# A nanobody against a bacterial DUF5615 domain-containing protein

The starting design is a nanobody that sits against the C-terminal end of its target, a bacterial DUF5615 domain-containing protein. All structures and binding effects here are computed, and none has been measured.

Target sequence: MIRLYLDEDLSTPLLLGLRARSIDVLSAVEANQLGRSDAEQLAFAAAQGRAICTGNRSDYARLHSEYLAASREHAGIVIASRYRSSVGNQVRALTRLDASLTEEDLRDQIVFLKAWL

Starting nanobody: QVQLQESGGGLVQAGGSLRLTCALSERISGRYLLGWFRQPPGKEREFVASLLVNVGITHYTDSVKGRFTISRDNAENTLYLQMNSLKTEDTAVYYCAADSIFSDPDSDDYAYWGQGTQVTVSS

Co-folded model of the target and the binder:
């Protein structure tokens, strides 16, 4: 079972849809992390043991490379393009990902949700 | 490190069919994202189709949906692209590619690539 953290770019319907499937998910809104930088969001999610789910590919690809270069650990980064898929499709894709991957699989990985849609 | 080799390209009349084959140097594991790309004359290489092996999910570029089918045969370590109802705009060098299940399926940065096979569709 993976544990997710949704950044503020992702919608409340996605959060609720994931919870309806009993996926352990926390949002940046609920964690009182609004206004924090992408670097701070990733660090927060990593400290929680949660893979961060975000629509911001470029910033998180850069942070991922920086983490690898510094031998810093994170619990995973899932790139979800909200523009290209419905909330329902994103919920199904994350459910497939949760069923197929472990927390160990996600550790220190950047994962593109599109392949799972 | 996996090696990939395409075959089955050739000259075909518009409306015809062709099946491309990609031989992998190892068993097609459930940890692969497999893809087909093509490079039309004078254009950049573009995504055609992908297969996420462990769950069987496929994706296709819009211009080939309903005409092309990606599939595989584990027993022969082989990826296929069945191309039906071919059009002249399908003329291209076709490449198979492999990457991890974490990867973006339509990005032109897969880890492993074949050398390509020419498909020419005449009117």
């Amino acid at each position: 079972m993976i544990r997710l953290y949704l950044d503020e770019d992702l919608s409340t319907p996605l959060l609720l849809g994931l919870r309806a499937r009993s996926i352990d998910v926390l949002s940046a809104v609920e964690a009182n992390q609004l206004g924090r930088s992408d670097a701070e969001q990733l660090a927060f999610a990593a400290a929680q043991g949660r893979a961060i789910c975000t629509g911001n590919r470029s910033d998180y690809a850069r942070l991922h490379s920086e983490y690898l270069a510094a031998s810093r650990e994170h619990a995973g980064i899932v790139i979800a393009s909200r523009y290209r898929s419905s909330v329902g499709n994103q919920v199904r894709a994350l459910t497939r990902l949760d069923a197929s991957l472990t927390e160990e699989d996600l550790r220190d990985q950047i994962v593109f949700l599109k392949a799972w849609l | 490190q996996v090696q990939l080799q395409e075959s089955g390209g050739g000259l075909v009349q518009a409306g015809g069919s062709l099946r491309l084959t990609c031989a992998l140097s190892e068993r097609i594991s459930g940890r692969y994202l497999l893809g087909w790309f093509r490079q039309p004359p004078g254009k950049e290489r573009e995504f055609v189709a992908s297969l996420l092996v462990n769950v069987g999910i496929t994706h296709y570029t819009d211009s080939v949906k309903g005409r092309f089918t990606i599939s595989r045969d584990n027993a022969e370590n082989t990826l296929y692209l069945q191309m039906n109802s071919l059009k002249t705009e399908d003329t291209a060098v076709y490449y198979c590619a492999a990457d991890s299940i974490f990867s973006d399926p339509d990005s032109d940065d897969y880890a492993y690539w074949g050398q390509g096979t020419q498909v020419t569709v005449s009117s």

Numbering runs sequentially along each chain rather than by an antibody scheme.

The binder's CDR2 loop gathers Leu52, Val55 and Ile57 around target Trp116, while its His59 hydrogen-bonds to the backbone of target Lys114 and Leu117. In CDR3, the backbone of Ile101 bonds to target Trp116, Phe102 lies along a target strand, and Pro105 rests against target Lys114 and Ala115. Salt bridges join binder Arg31, Asp104 and Asp106 to target Asp105, Arg57 and Lys114, respectively.

Each round makes substitutions in the running best, initially this design.

## Round 1: D104H/D106G

Would the D104H/D106G variant bind more weakly than the running best, or more strongly? Much more weakly, the prediction says. The two CDR3 aspartates pair with target Arg57 and Lys114, and without them the variant cannot be placed reliably. Losing negative charge opposite a basic patch is a plausible cause, though the substitutions cannot be judged separately.

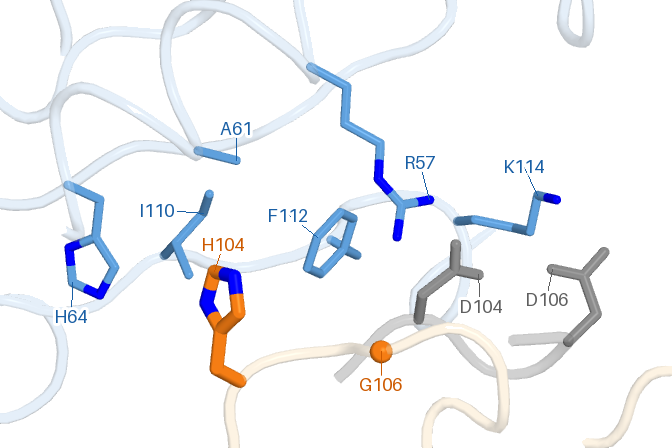
D104H/D106G laid onto the earlier pose, with old side chains in gray, new ones in orange and target residues, including Arg57, Phe112 and Lys114, in blue. The close-ups each come from a single predicted structure, whose polar contacts are dashed; the discussion ignores those that don't recur across predictions.

## Round 2: F102W

Does F102W leave binding intact? No, it is predicted to impair it. Binder Phe102 touches target Leu101, Gln109 and Val111 and makes a backbone hydrogen bond with Phe112. Tryptophan keeps those side-chain contacts and adds a hydrogen bond to Gln109, but loses the backbone pairing. The larger ring may push the loop off the strand.

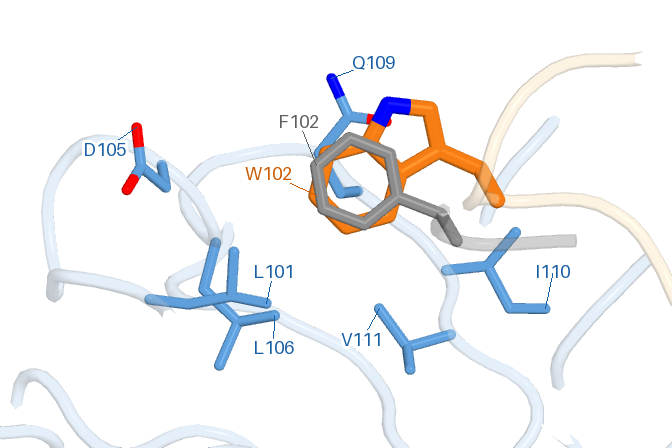
F102W beside target Leu101, Gln109 and Val111.

## Round 3: L52I/D104Y

Does L52I/D104Y compromise binding relative to the running best? Yes, severely, in the model. Binder Leu52 in CDR2 nestles against target Ala115 and Trp116, while binder Asp104 pairs with target Arg57 and touches Phe112. The variant has no dependable pose. Tyrosine cannot form the salt bridge and isoleucine branches closer to the backbone, so either could be responsible.

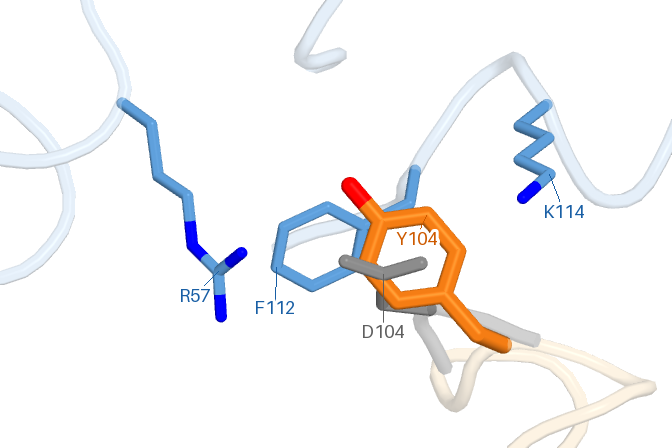
D104Y near target Arg57, Phe112 and Lys114.

## Round 4: N54I

Would N54I weaken binding or strengthen it? Strengthen it, by the prediction. Asn54 in CDR2 only grazes target Ser100 and Trp116, whereas isoleucine settles against both. A nonpolar side chain probably covers the tryptophan ring better than a polar amide does. The gain comes even though binder Arg31 loses its salt bridge and binder Phe102 leaves target Leu101. N54I is carried forward.

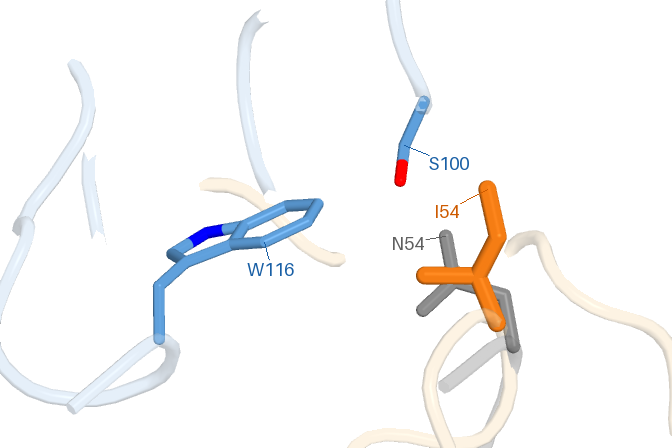
N54I beside target Ser100 and Trp116.

## Round 5: L52M/F102Y

Does L52M/F102Y preserve binding? No, the modelled binding is weaker. Binder Met52 touches target Ala115 and Trp116, as leucine does. Binder Tyr102 adds a hydrogen bond to the backbone of target Asp105, and the Arg31 salt bridge returns. However, the backbone pairing with target Phe112 disappears, and binder Ile101 loses its hold on target Trp116. These losses may outweigh the gains. Neither substitution is kept.

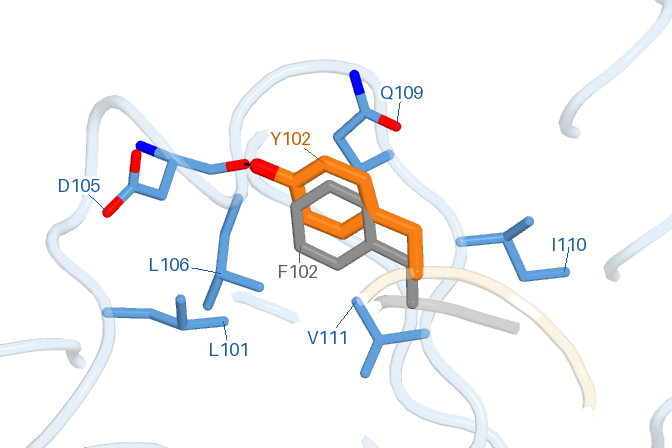
F102Y near target Asp105, Gln109 and Val111.

## Round 6: G30N/F102Y

Does G30N/F102Y compromise binding? No, it is a predicted improvement. Binder Tyr102 again bonds to the backbone of target Asp105, presumably through its hydroxyl, and this time keeps the pairing with target Phe112. Binder Arg31 regains its salt bridge, while Ile101 loses packing against target Trp116 but keeps its hydrogen bond.

Position 30 in CDR1 makes no lasting target contact as glycine or asparagine, so any effect there is probably indirect. Neither substitution can take sole credit. Both join N54I in the running best.

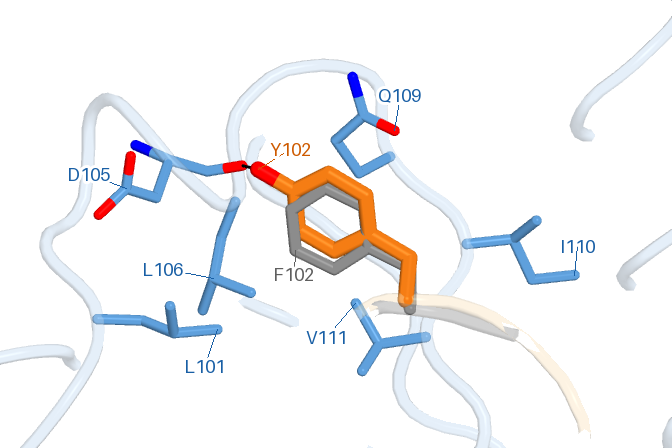
F102Y with target Leu101, Asp105, Gln109 and Val111.

## Round 7: L52I/Y102H

Would the L52I/Y102H variant bind more weakly or more strongly? Far more weakly, according to the model. The substitutions alter both the binder's contact with target Ala115 and Trp116 and its aromatic ring on the strand. No trustworthy pose emerges, so contacts cannot show which matters more.

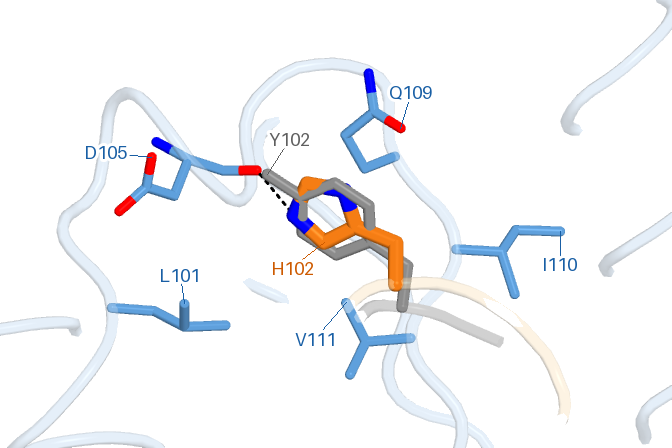
Y102H near target Asp105, Gln109 and Val111.

## Round 8: Y102T

Does Y102T leave binding intact? No, it lowers the predicted affinity. Binder Thr102 keeps the backbone pairing with target Phe112 and still touches Val111, but no longer reaches target Asp105 or Gln109. Binder Ile101 also trades its hydrogen bond to target Trp116 for packing. Threonine seems to fit the strand while being too short to do the rest of tyrosine's work.

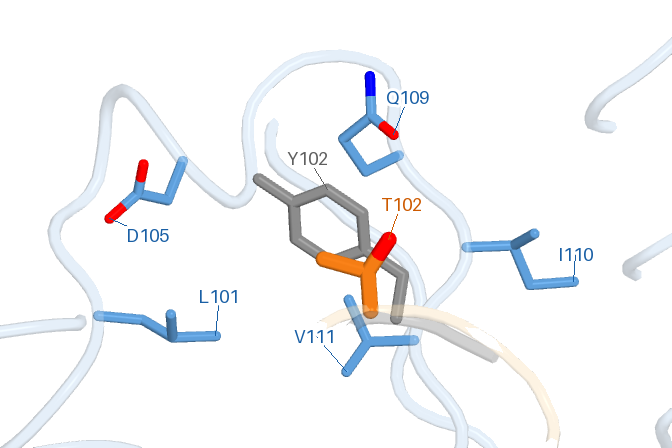
Y102T beside target Asp105, Gln109 and Val111.

## Round 9: D104R/P105R

Does D104R/P105R compromise binding? Yes, the computed loss is large. Binder Asp104 pairs with target Arg57, and binder Pro105 lies against target Lys114 and Ala115. With arginines in their place, the pose becomes uncertain. Repulsion from the basic patch is a likely cause, and removing proline may also loosen CDR3.

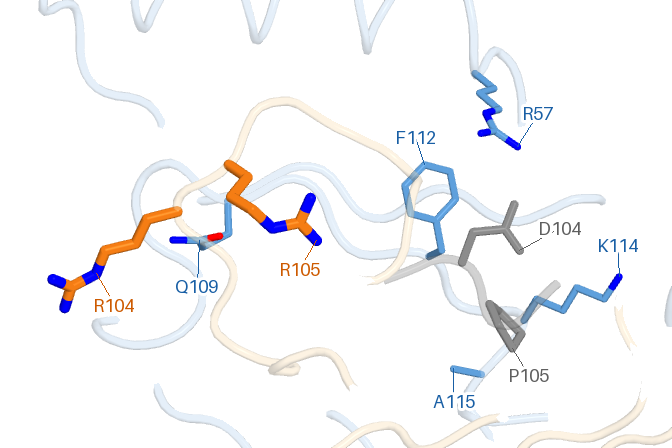
D104R/P105R laid onto the earlier pose, near target Arg57, Lys114 and Ala115.

## Round 10: I57Y

Would I57Y make binding weaker or stronger? Much weaker, as modelled. In the running best, Ile57 of CDR2 leans on target Arg96. Tyrosine adds a hydrogen bond to that arginine and reaches target Trp116 and Leu117, but binder Ile101 loses its backbone bond to Trp116. The bulky ring may disturb the fit despite its extra contacts.

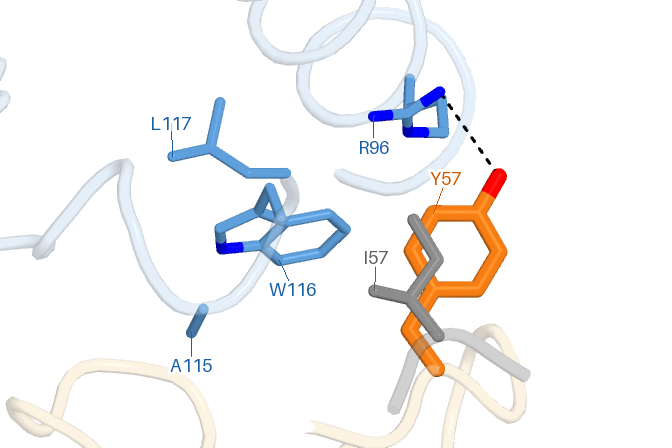
I57Y among target Arg96, Trp116 and Leu117.

## Round 11: I54G/H59T

Does binding survive I54G/H59T intact? No, it is predicted to fall sharply. Binder Gly54 has no side chain to cover target Ser100 and Trp116. Binder Thr59 merely brushes target Lys114, giving up histidine's hydrogen bonds and its contact with target Ala115. Binder Leu52 and Ile101 lose contacts too. Shortening both CDR2 side chains appears to loosen the interface, with the share of each unknown.

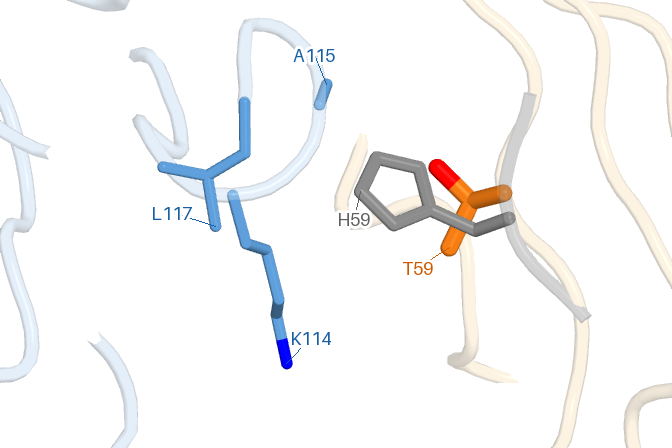
H59T near target Lys114, Ala115 and Leu117.

## Round 12: L33I/I54A

Does L33I/I54A compromise binding? Yes, heavily, by the prediction. Binder position 33 in CDR1 only skims target Ala115 with either side chain, while binder Ala54 falls short of target Ser100 and Trp116. The backbone bonds from binder Ile101 and Tyr102 to target Trp116 and Phe112 also vanish. Lost cover at position 54 would agree with rounds 4 and 11, though L33I may contribute.

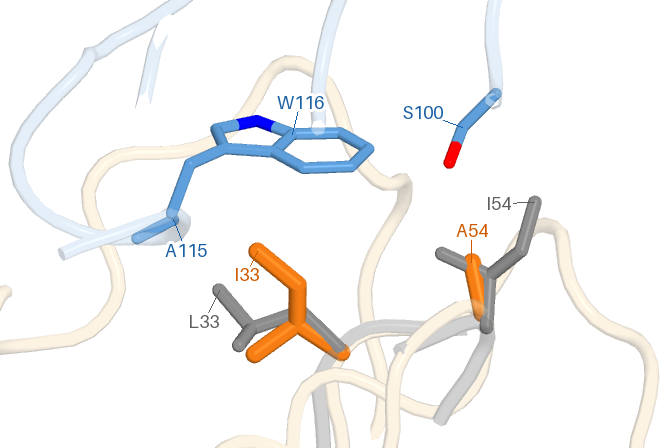
L33I/I54A near target Ser100, Ala115 and Trp116.

## Round 13: Y102H

Would Y102H alone bind more weakly than the running best, or more strongly? Far more weakly, the model suggests. Binder His102 still touches target Gln109 and Val111, but loses the hydrogen bonds to target Asp105 and Phe112. Binder Ile101 loses its bond to target Trp116 as well. The smaller, more polar ring seems unable to keep CDR3 seated, which could be enough to explain round 7.

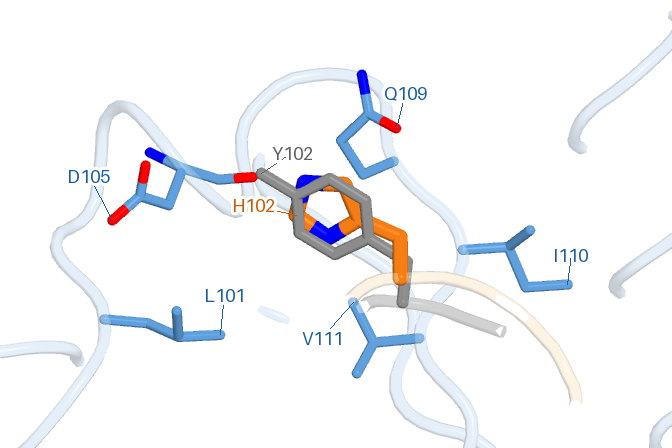
Y102H beside target Asp105, Gln109 and Val111.

## Round 14: R31V/Y102F

Does R31V/Y102F leave binding intact? No, a large drop is predicted. Both substitutions remove links to target Asp105: the salt bridge from Arg31 in CDR1 and the hydrogen bond from Tyr102. Binder Phe102 still touches target Gln109 and Val111, but CDR3's backbone bonds to target Phe112 and Trp116 are gone. Phenylalanine supports those bonds in the starting design, so the ring alone is unlikely to explain their loss.

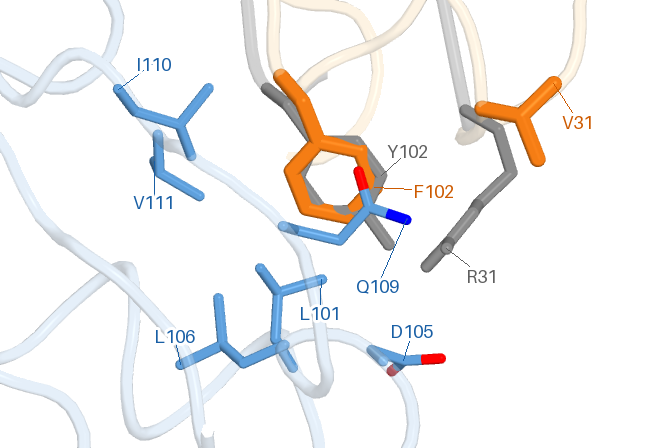
R31V/Y102F near target Asp105, Gln109 and Val111.

## Round 15: R31M

Does R31M compromise binding? Yes, greatly, as computed. Methionine is long like binder Arg31 but has no charge to pair with target Asp105, and the variant finds no reliable pose. The charge probably matters, although round 4 improves while losing this bridge, so the bridge may not be the whole explanation.

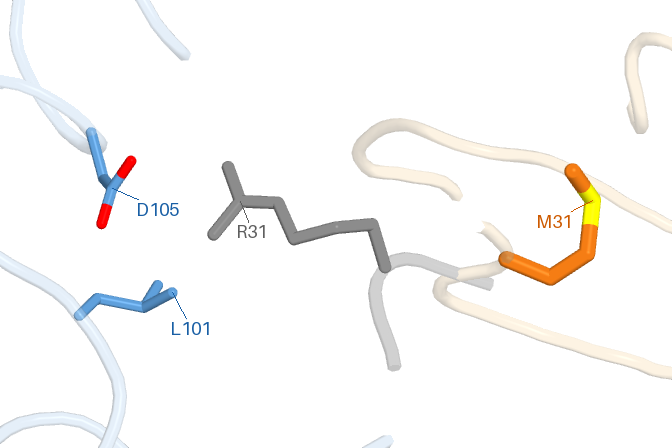
R31M laid onto the earlier pose, near target Leu101 and Asp105.

## Round 16: I57F

Would I57F weaken binding or strengthen it? Weaken it greatly, in the model. Binder Phe57 keeps isoleucine's contact with target Arg96 and extends to target Trp116 and Leu117, while binder Ile101 again loses its bond to Trp116. The echo of round 10 points to the ring's bulk rather than to tyrosine's hydroxyl.

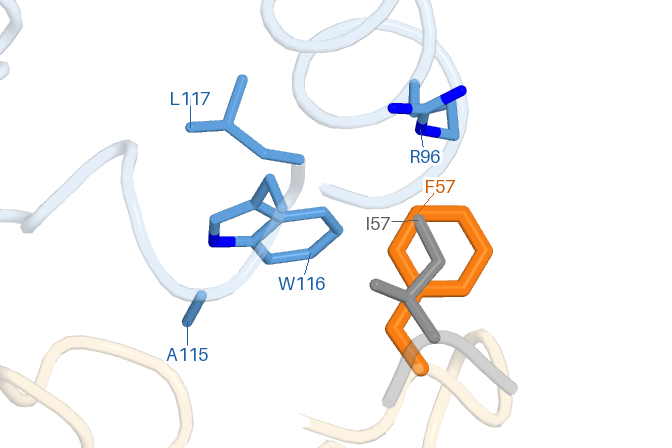
I57F among target Arg96, Trp116 and Leu117.

## Round 17: L52V

Does L52V leave binding intact? No, predicted binding is much poorer. Binder Val52 still meets target Ala115 but lacks leucine's reach to Trp116, and CDR3's backbone bonds to target Trp116 and Phe112 are lost. Size alone is probably not the rule, since the isoleucine and methionine variants also fare worse, albeit alongside other substitutions.

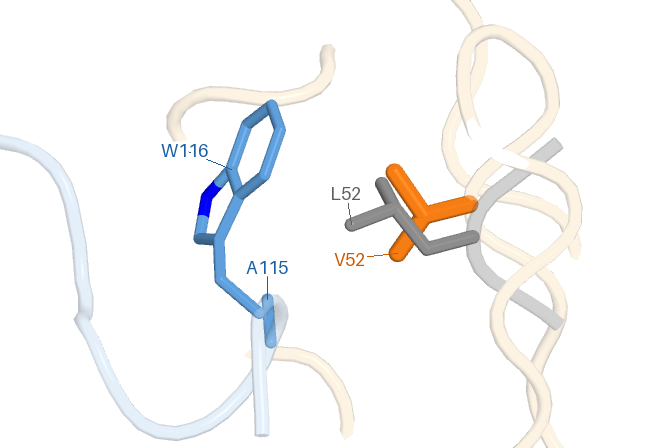
L52V beside target Ala115 and Trp116.

## The overall best design

The best design comes from round 6 and carries G30N/N54I/F102Y. It is predicted to bind far better than the starting design, with a confidently modelled interface.

Final nanobody: QVQLQESGGGLVQAGGSLRLTCALSERISNRYLLGWFRQPPGKEREFVASLLVIVGITHYTDSVKGRFTISRDNAENTLYLQMNSLKTEDTAVYYCAADSIYSDPDSDDYAYWGQGTQVTVSS

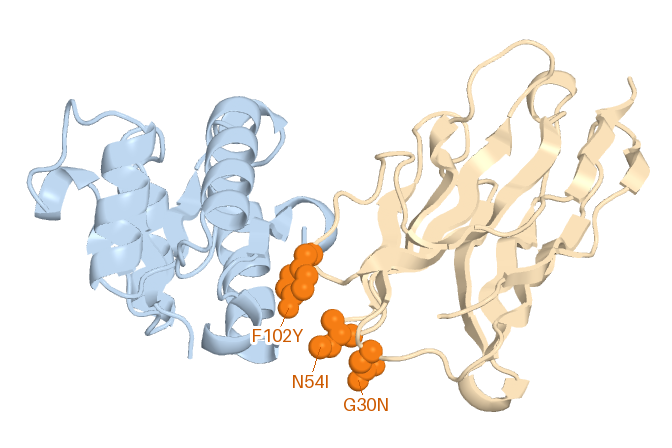
The final complex, with the target in pale blue, the binder in pale orange and side chains that differ from the start as orange spheres.

## What this target wants from a binder

The predictions favor closely fitted aliphatic side chains on and around target Trp116: leucine at binder position 52 and isoleucine at 54 and 57, alongside the unchanged Val55. They also favor keeping binder His59, which bonds to the target's terminal backbone.

At binder position 102, the preferred residue is tyrosine, selected together with Asn30. It covers target Gln109 and Val111 and reaches the backbone of target Asp105. Most of the poorer variants that can be posed lose a CDR3 backbone bond to target Phe112 or Trp116, so these bonds appear worth protecting.

Complementary charges complete the favored interface, with binder Arg31 facing target Asp105, and binder Asp104 and Asp106, flanking Pro105, facing target Arg57 and Lys114. The predictions argue against removing or reversing those charges, shortening binder positions 52, 54 or 59, putting an aromatic ring at 57, or placing tryptophan, histidine or threonine at 102.